# Editing a nanobody against Thermotoga maritima glucokinase

The target was glucokinase, the glucose-phosphorylating enzyme of Thermotoga maritima. The modelled site was a mostly helical surface rich in charged side chains, together with an adjoining loop.

Target sequence: MPKLKLIGVDLGGTTFSVGLVSEDGKILKKVTRDTLVENGKEDVIRRIAETILEVSDGEEAPYVGIGSPGSIDRENGIVRFSPNFPDWHNVPLTDELAKRTGKKVFLENDANAFVLGEKWFGAGRGHDHIVALTLGTGIGGGVVTHGYLLTGRDGIGAELGHVVVEPNGPMCNCGTRGCLEAVASATAIRRFLREGYKKYHSSLVYKLAGSPEKADAKHLFDAARQGDRFALMIRDRVVDALARAVAGYIHIFNPEIVIIGGGISRAGEILFGPLREKVVDYIMPSFVGTYEVVASPLVEDAGILGAASIIKERIGG

Starting nanobody: EVQLVESGGGLVQPGGSLRLSCAASSFVFRWWDMYWVRQAPGKGLEWVSQISMDSQYTEYPDSVKGRFTISRDNAKNTLYLQMNSLRPEDTAVYYCARDEADEETGEYTFDVRGQGTLVTVSS

Computed backbone of the complex, before any changes:
């Protein structure tokens, strides 16, 4: 049979990207546009459709996978709502895109698309039991068990970023306190660094960043690597939070592999070394040696590859 | 909910000393900077000391510097204030407070605090 190309759409609140992807996960063409949510949903949908047609011009690519933030009805291709799109209420996204492109469109939540991307194209290949986290502005998560995406009764399962790791801890945007996201996200790290400046202004973090407003996870881990006391304190809090959460996922899902992506995962061993060690402190002895904790290999392409993998999951299955 | 319980207050003569304690529970104490604040009769809240998570940074206003010493024991989830050379103007209710920064302004708030312990300095 001829090898079909896959179209992956990574939909975000600020930008969206459309990629043409080979069956083995190579990005052949990529176009990124501003989402321009303020122009209204009809404009956003039209521009996504135009970009799909641009990317696939002259190619045999009859299928589109789209990863979207927010609550989705994956069976009917509907975005129920998203904080990134405040005016979107039960938007029939797949039908609207299919009408405009002539293609069959599949929808999944962006965090679930991430674990599918790992399953089909990343570190999850060859594994039937996968836990994946993406550490970005927020913390998204996804689970594959027995080879299948875990979606829960209402399709909203696997909100891994919202397990509580610090009782009465920092406020989370979800309305509770102490979620993993509120401690270990890029946003959480920037907040700790901004809040700490008055007391810790001599820290190398601020010298590297040039100001507390510019201090971020990259500066944190660079400073920690050089032994900066304040950076190590914050790194330890992040590691402890991640270890508590990952230990919970290990106990619940018995995974073969735990994959951590997103910008923070680029920190390397300054993060992953202590994390692997700390996880052992929180698991039952019977789980030691049953899993791996690794960084995602998909990095900047994870969104498009995750979206394209929806196609493989729905039709290749 | 966060629990902070102050103790050690009482009546003391000018020039005397007191040690205040604050027992913390229902949160991970070692991950939070801590404050002592006080409220004298008819006055607003005044901070009197602060301490970082690892005890490496402490700060005091001029009114108490050299007389008060803040410390913490993270293993016991306890914050302390040693008050020496007490003066009548140190008379106040003393509160233990967890560091809460206003997300928009970055200014510290003292909203997460205990019920306080009364210190009276009088001959």
């Amino acid at each position: 049979m001829p090898k079909l190309k896959l179209i992956g759409v990574d939909l975000g609140g600020t930008t969206f990207s459309v990629g043409l992807v080979s069956e083995d996960g190579k990005i052949l063409k990529k176009v990124t546009r501003d989402t321009l949510v303020e122009n209204g949903k009809e404009d956003v949908i039209r521009r996504i459709a135009e970009t799909i047609l641009e990317v696939s011009d002259g190619e045999e690519a009859p299928y589109v996978g789209i990863g979207s933030p927010g609550s989705i009805d994956r069976e009917n291709g509907i975005v129920r709502f998203s904080p990134n799109f405040p005016d979107w209420h039960n938007v029939p996204l797949t039908d609207e895109l299919a009408k405009r492109t002539g293609k069959k469109v599949f929808l999944e939540n962006d965090a679930n698309a991430f674990v599918l991307g790992e399953k089909w194209f990343g570190a999850g290949r060859g594994h039937d039991h996968i836990v994946a986290l993406t550490l970005g502005t927020g913390i998204g998560g996804g689970v594959v068990t027995h080879g299948y995406l875990l979606t829960g009764r209402d399709g909203i399962g696997a909100e891994l970023g919202h397990v509580v790791v610090e009782p009465n801890g920092p406020m989370c945007n979800c309305g509770t306190r102490g979620c993993l996201e509120a401690v270990a996200s890029a946003t959480a790290i920037r907040r700790f660094l901004r809040e700490g400046y008055k007391k810790y202004h001599s820290s190398l973090v601020y010298k590297l960043a040039g100001s507390p407003e510019k201090a971020d996870a990259k500066h944190l881990f660079d400073a920690a690597r050089q032994g900066d006391r304040f950076a190590l304190m914050i790194r330890d809090r992040v590691v402890d939070a991640l270890a508590r959460a990952v230990a919970g996922y290990i106990h619940i899902f018995n995974p073969e592999i735990v994959i951590i992506g997103g910008g923070i995962s680029r920190a390397g061993e300054i993060l992953f070394g202590p994390l692997r060690e700390k996880v052992v402190d929180y698991i039952m002895p019977s789980f030691v040696g049953t899993y791996e904790v690794v960084a995602s290999p998909l990095v900047e392409d994870a969104g498009i590859l995750g979206a394209a993998s929806i196609i493989k999951e729905r039709i290749g299955g | 909910e966060v629990q902070l319980v102050e103790s050690g207050g009482g009546l003391v003569q000018p020039g005397g000393s007191l040690r205040l304690s604050c027992a913390a529970s229902s949160f991970v104490f070692r991950w939070w900077d801590m404050y002592w604040v006080r409220q004298a009769p008819g006055k607003g809240l005044e901070w009197v000391s602060q301490i970082s998570m690892d005890s490496q940074y402490t700060e005091y206003p001029d009114s108490v510097k050299g007389r008060f010493t803040i410390s913490r024991d993270n293993a016991k989830n306890t914050l302390y204030l040693q008050m020496n050379s007490l003066r009548p103007e140190d008379t106040a209710v003393y509160y233990c407070a967890r560091d809460e920064a206003d997300e928009e302004t970055g200014e510290y708030t003292f909203d997460v605090r205990g019920q306080g312990t009364l210190v009276t300095v009088s001959s």

All structures here were computed, so every effect on binding is a prediction rather than a measurement. Residues are numbered sequentially along each chain, without an antibody numbering scheme.

## 1. V to K at position 28

In the binder's first recognition loop, CDR1, V28 rested against target E166. With K installed, the nanobody was predicted to be a far poorer binder than the starting design.

The mutant had no reliable placement on the target. Lysine might have been expected to pair with E166, but this spot may prefer a compact hydrocarbon to a long, charged chain. V28 stayed.

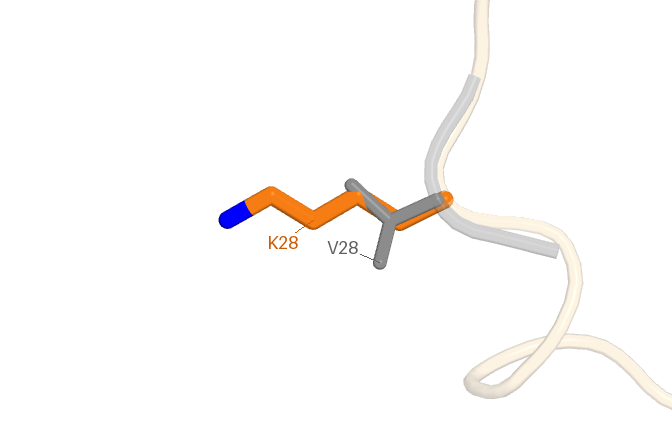
V to K at position 28, with the old binder overlaid on the new pose, the old side chain gray, the new one orange and no target residue (blue elsewhere) close enough to draw. These views use one predicted model apiece and draw its polar contacts as dashes; the text counts only contacts that most of the models share.

## 2. V to W at position 28 and R to H at position 30

Binder V28 touched target E166, while binder R30 formed a salt bridge, a pairing of opposite charges, with target D240. Together the edits severely compromised predicted affinity.

No dependable complex emerged. Tryptophan's bulk, the loss of arginine's charge, or both could have been responsible, and neither edit was kept.

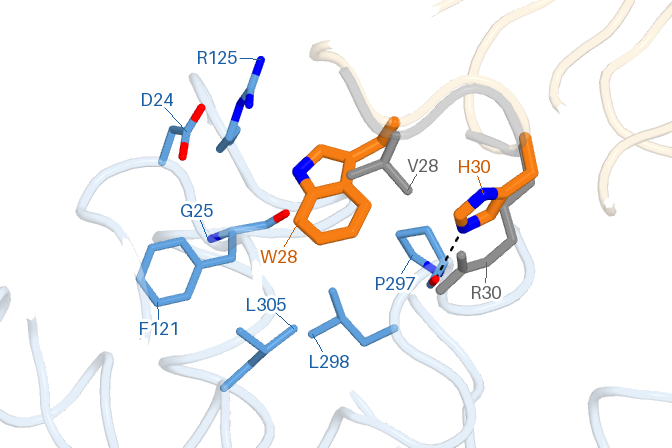
V to W at position 28 and R to H at position 30, overlaid in the new pose, with target D24, G25, F121, R125, P297, L298 and L305.

## 3. V to I at position 28 and Q to G at position 56

Binder V28 lay against target E166, and Q56, in CDR2, against target R229. Of the starting design and this mutant, the better predicted binder was the mutant.

I28 reached target P167 as well as E166, binder W31 gained contact with target D240, and G56 made no lasting contact. Isoleucine's extra carbon plausibly improved the fit, though glycine may also have contributed. Both edits were carried forward.

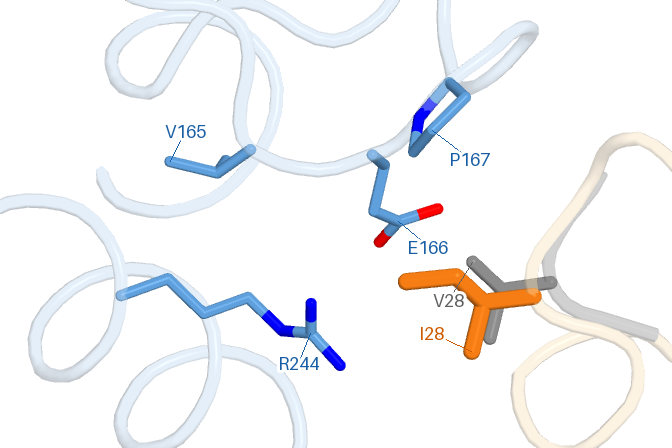
V to I at position 28, with target V165, E166, P167 and R244.

## 4. I to V at position 28 and Y to H at position 108

Binder I28 contacted target E166 and P167, while Y108, in CDR3, grazed target K198. Modelling suggested that this mutant might well bind far less tightly than the best design so far.

Its position on the target was uncertain. Valine had been tolerated in the starting design, which casts suspicion on histidine, but that edit was never tested alone. Both were dropped.

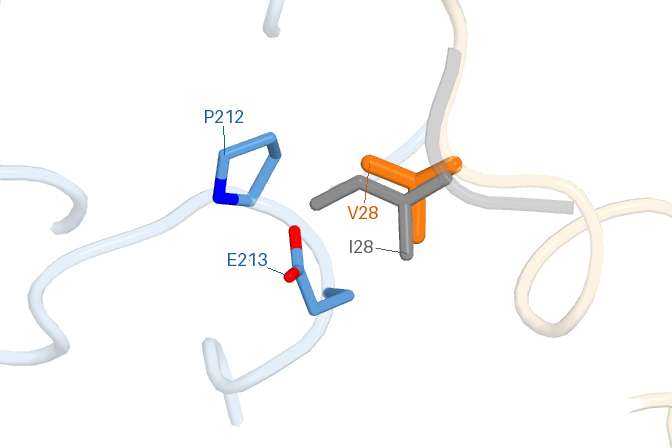
I to V at position 28, overlaid in the new pose, with target P212 and E213.

## 5. F to N at position 27

Binder F27, in CDR1, only brushed target P167 and N168. With N installed, the nanobody was predicted to be far inferior to the best design so far.

No convincing binding arrangement remained, which such light contacts do not explain. A large hydrophobic side chain here may support the shape of CDR1 itself. F27 stayed.

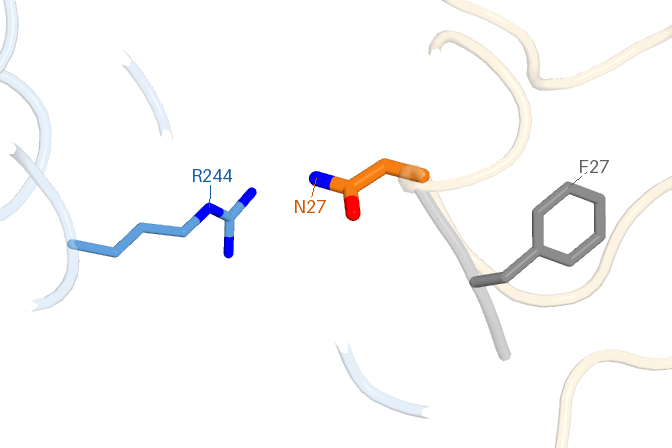
F to N at position 27, overlaid in the new pose, with target R244.

## 6. W to Y at position 32 and Q to E at position 50

Binder W32, in CDR1, sat against target G169 and P170, and Q50, in CDR2, just reached target K199. The paired edits boosted predicted affinity.

Y32 hydrogen-bonded to target R237, and E50 formed a salt bridge with K199. Binder D33 stopped packing against K199, and binder E100 lost its bridge to target R177. The new polar pairings probably outweighed those losses, although their shares could not be separated. Both edits were kept.

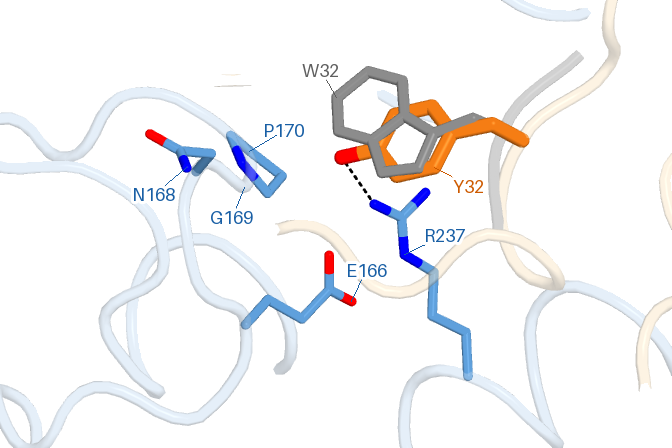
W to Y at position 32, with target E166, N168, G169, P170 and R237.

## 7. W to M at position 31 and E to Q at position 50

Binder W31, in CDR1, covered target D236, R237 and D240, while binder E50 paired with target K199. Of the two designs, the best so far was by a wide margin the better predicted binder.

The mutant could not be placed reliably. It had given up both a broad ring and a negative charge, and either loss could have mattered. Neither edit was retained.

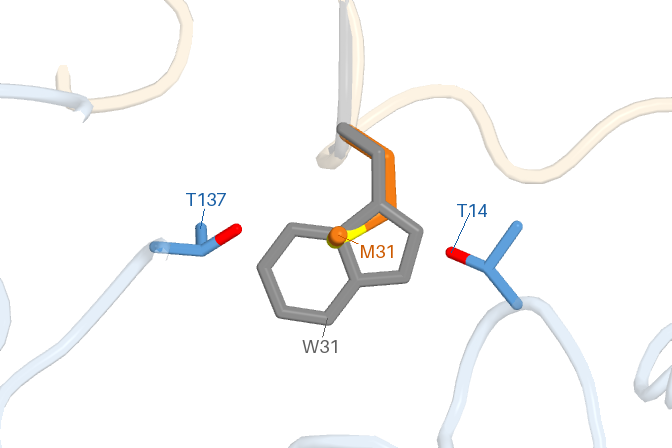
W to M at position 31, overlaid in the new pose, with target T14 and T137.

## 8. A to T at position 101

Binder A101, in CDR3, touched target E195. By prediction, the threonine mutant might well bind about as tightly as the best design so far.

T101 still touched E195. Binder D33 regained packing against target K199, while binder Y108 lost packing against target K198. The modestly larger side chain apparently added little, and A101 stayed.

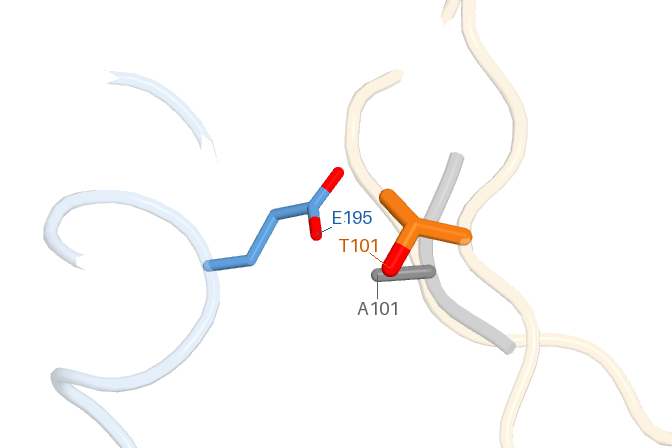
A to T at position 101, with target E195.

## 9. R to Y at position 30

Binder R30 bridged to target D240 while lying near the similarly charged target R244. With Y installed, the nanobody was computed to be a far weaker binder.

No trustworthy complex was obtained. Losing the attraction to D240 probably cost more than any relief from repulsion by R244, so R30 was retained.

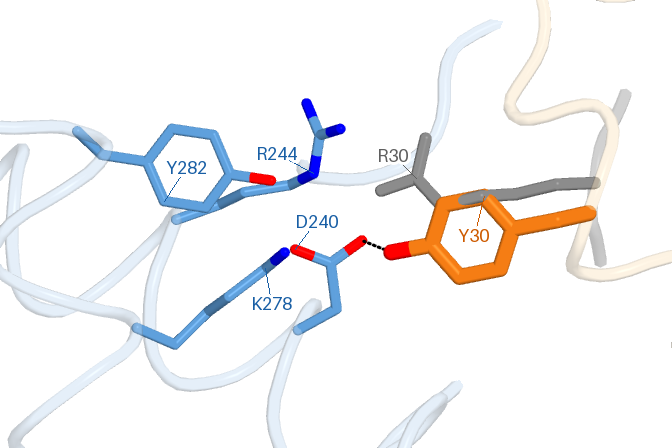
R to Y at position 30, with target D240, R244, K278 and Y282.

## 10. E to Y at position 107

Binder E107, in CDR3, had no persistent partner on the target. The edit compromised predicted affinity.

Y107 found no partner either. Elsewhere, binder Y32, A101 and Y108 lost contacts with target R237, E195 and K198, respectively, although binder D33 and D54 gained contacts. The effect may have been indirect, through loop shape or the removal of negative charge near K198. E107 stayed.

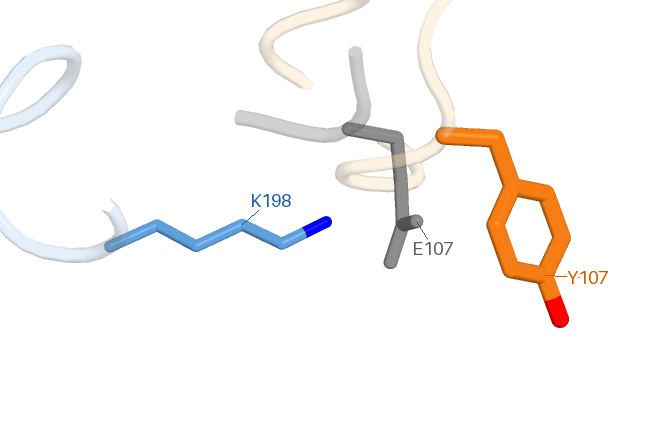
E to Y at position 107, with target K198.

## 11. A to Y at position 101

Binder A101 offered target E195 only a methyl side chain. Between this mutant and the best design so far, the prediction slightly favored the mutant.

Y101 lay against E195, and binder E103 gained a salt bridge with target R194. The ring may have supplied more surface than alanine or threonine, or nudged CDR3 toward R194. The edit was carried forward.

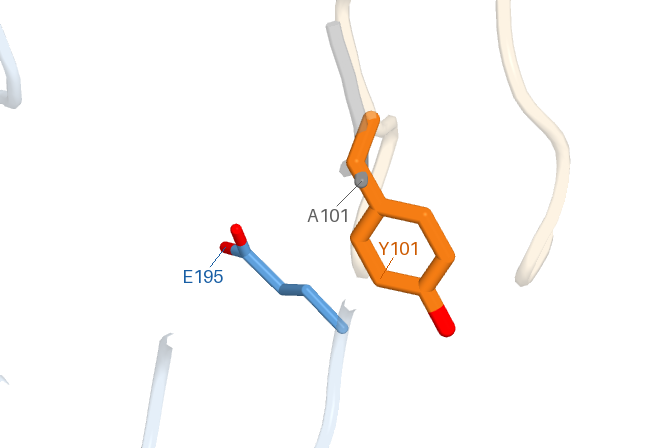
A to Y at position 101, with target E195.

## 12. I to L at position 28

Binder I28 leaned on target E166 and P167. The leucine mutant was expected to bind about as tightly as the best design so far.

L28 kept E166 and exchanged P167 for target R244. Binder W31 and Y32 gained hydrogen bonds, but binder R30 lost its bridge to target D240, and binder G106 its hydrogen bond to target K198. These changes seemingly balanced, suggesting that the bridge could be compensated for. I28 stayed.

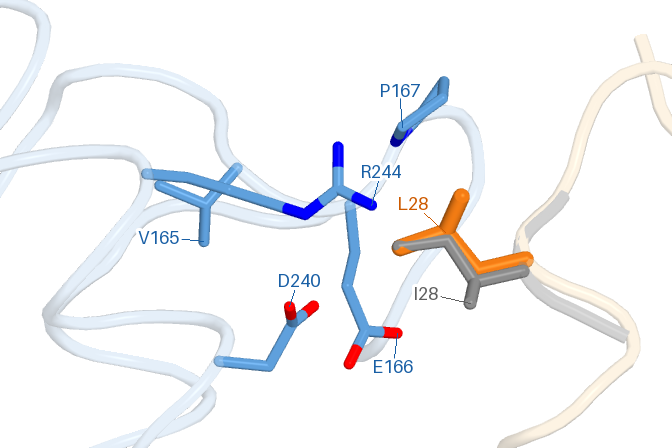
I to L at position 28, with target V165, E166, P167, D240 and R244.

## 13. F to M at position 27

Binder F27 lightly touched target P167 and N168. With M installed, the nanobody was predicted to be a roughly equivalent binder.

M27 grazed only P167. Binder W31, Y32 and D33 gained contacts, while E103 and G106 lost some. Unlike asparagine, methionine is sizeable and hydrophobic, which fits the proposed role in supporting the loop. F27 was retained.

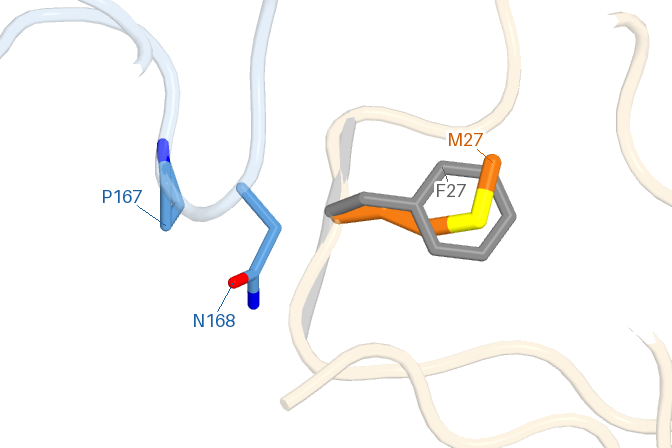
F to M at position 27, with target P167 and N168.

## 14. W to Q at position 31

Binder W31 spanned target D236, R237 and D240. The edit sharply reduced predicted affinity.

Q31 touched only R237. Binder I28 gained contact with target R244, but binder D54 lost contact with target M233, and binder E103 its bridge to target R194. Glutamine probably could not cover the helix as the flat ring had. W31 stayed.

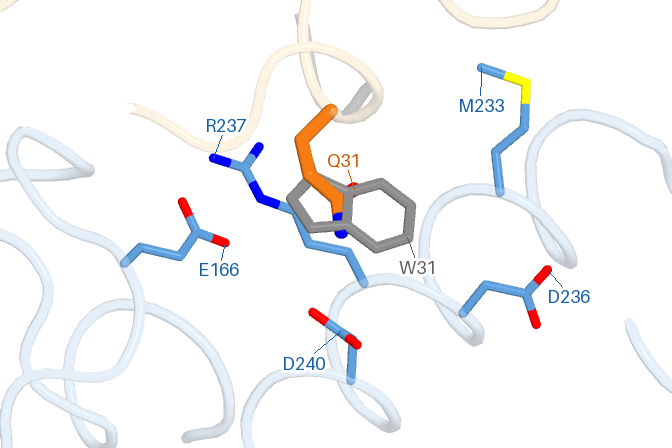
W to Q at position 31, with target E166, M233, D236, R237 and D240.

## The final design and what the target wants

The best design overall was mutant 11, predicted to bind far better than the start. It carried I28, Y32, E50, G56 and Y101.

Final nanobody: EVQLVESGGGLVQPGGSLRLSCAASSFIFRWYDMYWVRQAPGKGLEWVSEISMDSGYTEYPDSVKGRFTISRDNAKNTLYLQMNSLRPEDTAVYYCARDEYDEETGEYTFDVRGQGTLVTVSS

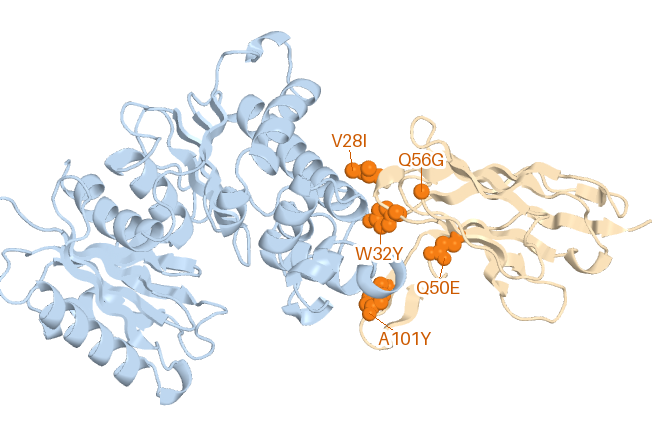
The final complex, with the target pale blue, the binder pale orange and side chains that differ from the start as orange spheres.

In the binder's CDR1, the predictions favored a broad aromatic ring at 31 across target D236, R237 and D240, and arginine at 30 near D240. They also favored a branched hydrocarbon at 28 beside target E166, and a sizeable hydrophobic residue at 27.

Elsewhere, the favored design met the target's positive charges with acids: binder D33, E50 and D99 paired with K199, D54 with R229, E103 with R194, and E107 with K198. Tyrosine at 101 added a slight predicted gain beside target E195. Binder Y32 and E50 were introduced together, as were I28 and G56, so the evidence supports them as pairs.

The predictions argued against lysine at 28, asparagine at 27, glutamine at 31, and tyrosine in place of the charges at 30 or 107. They also favored caution with residues that hardly contact the target, since these may still help hold the binding loops in shape.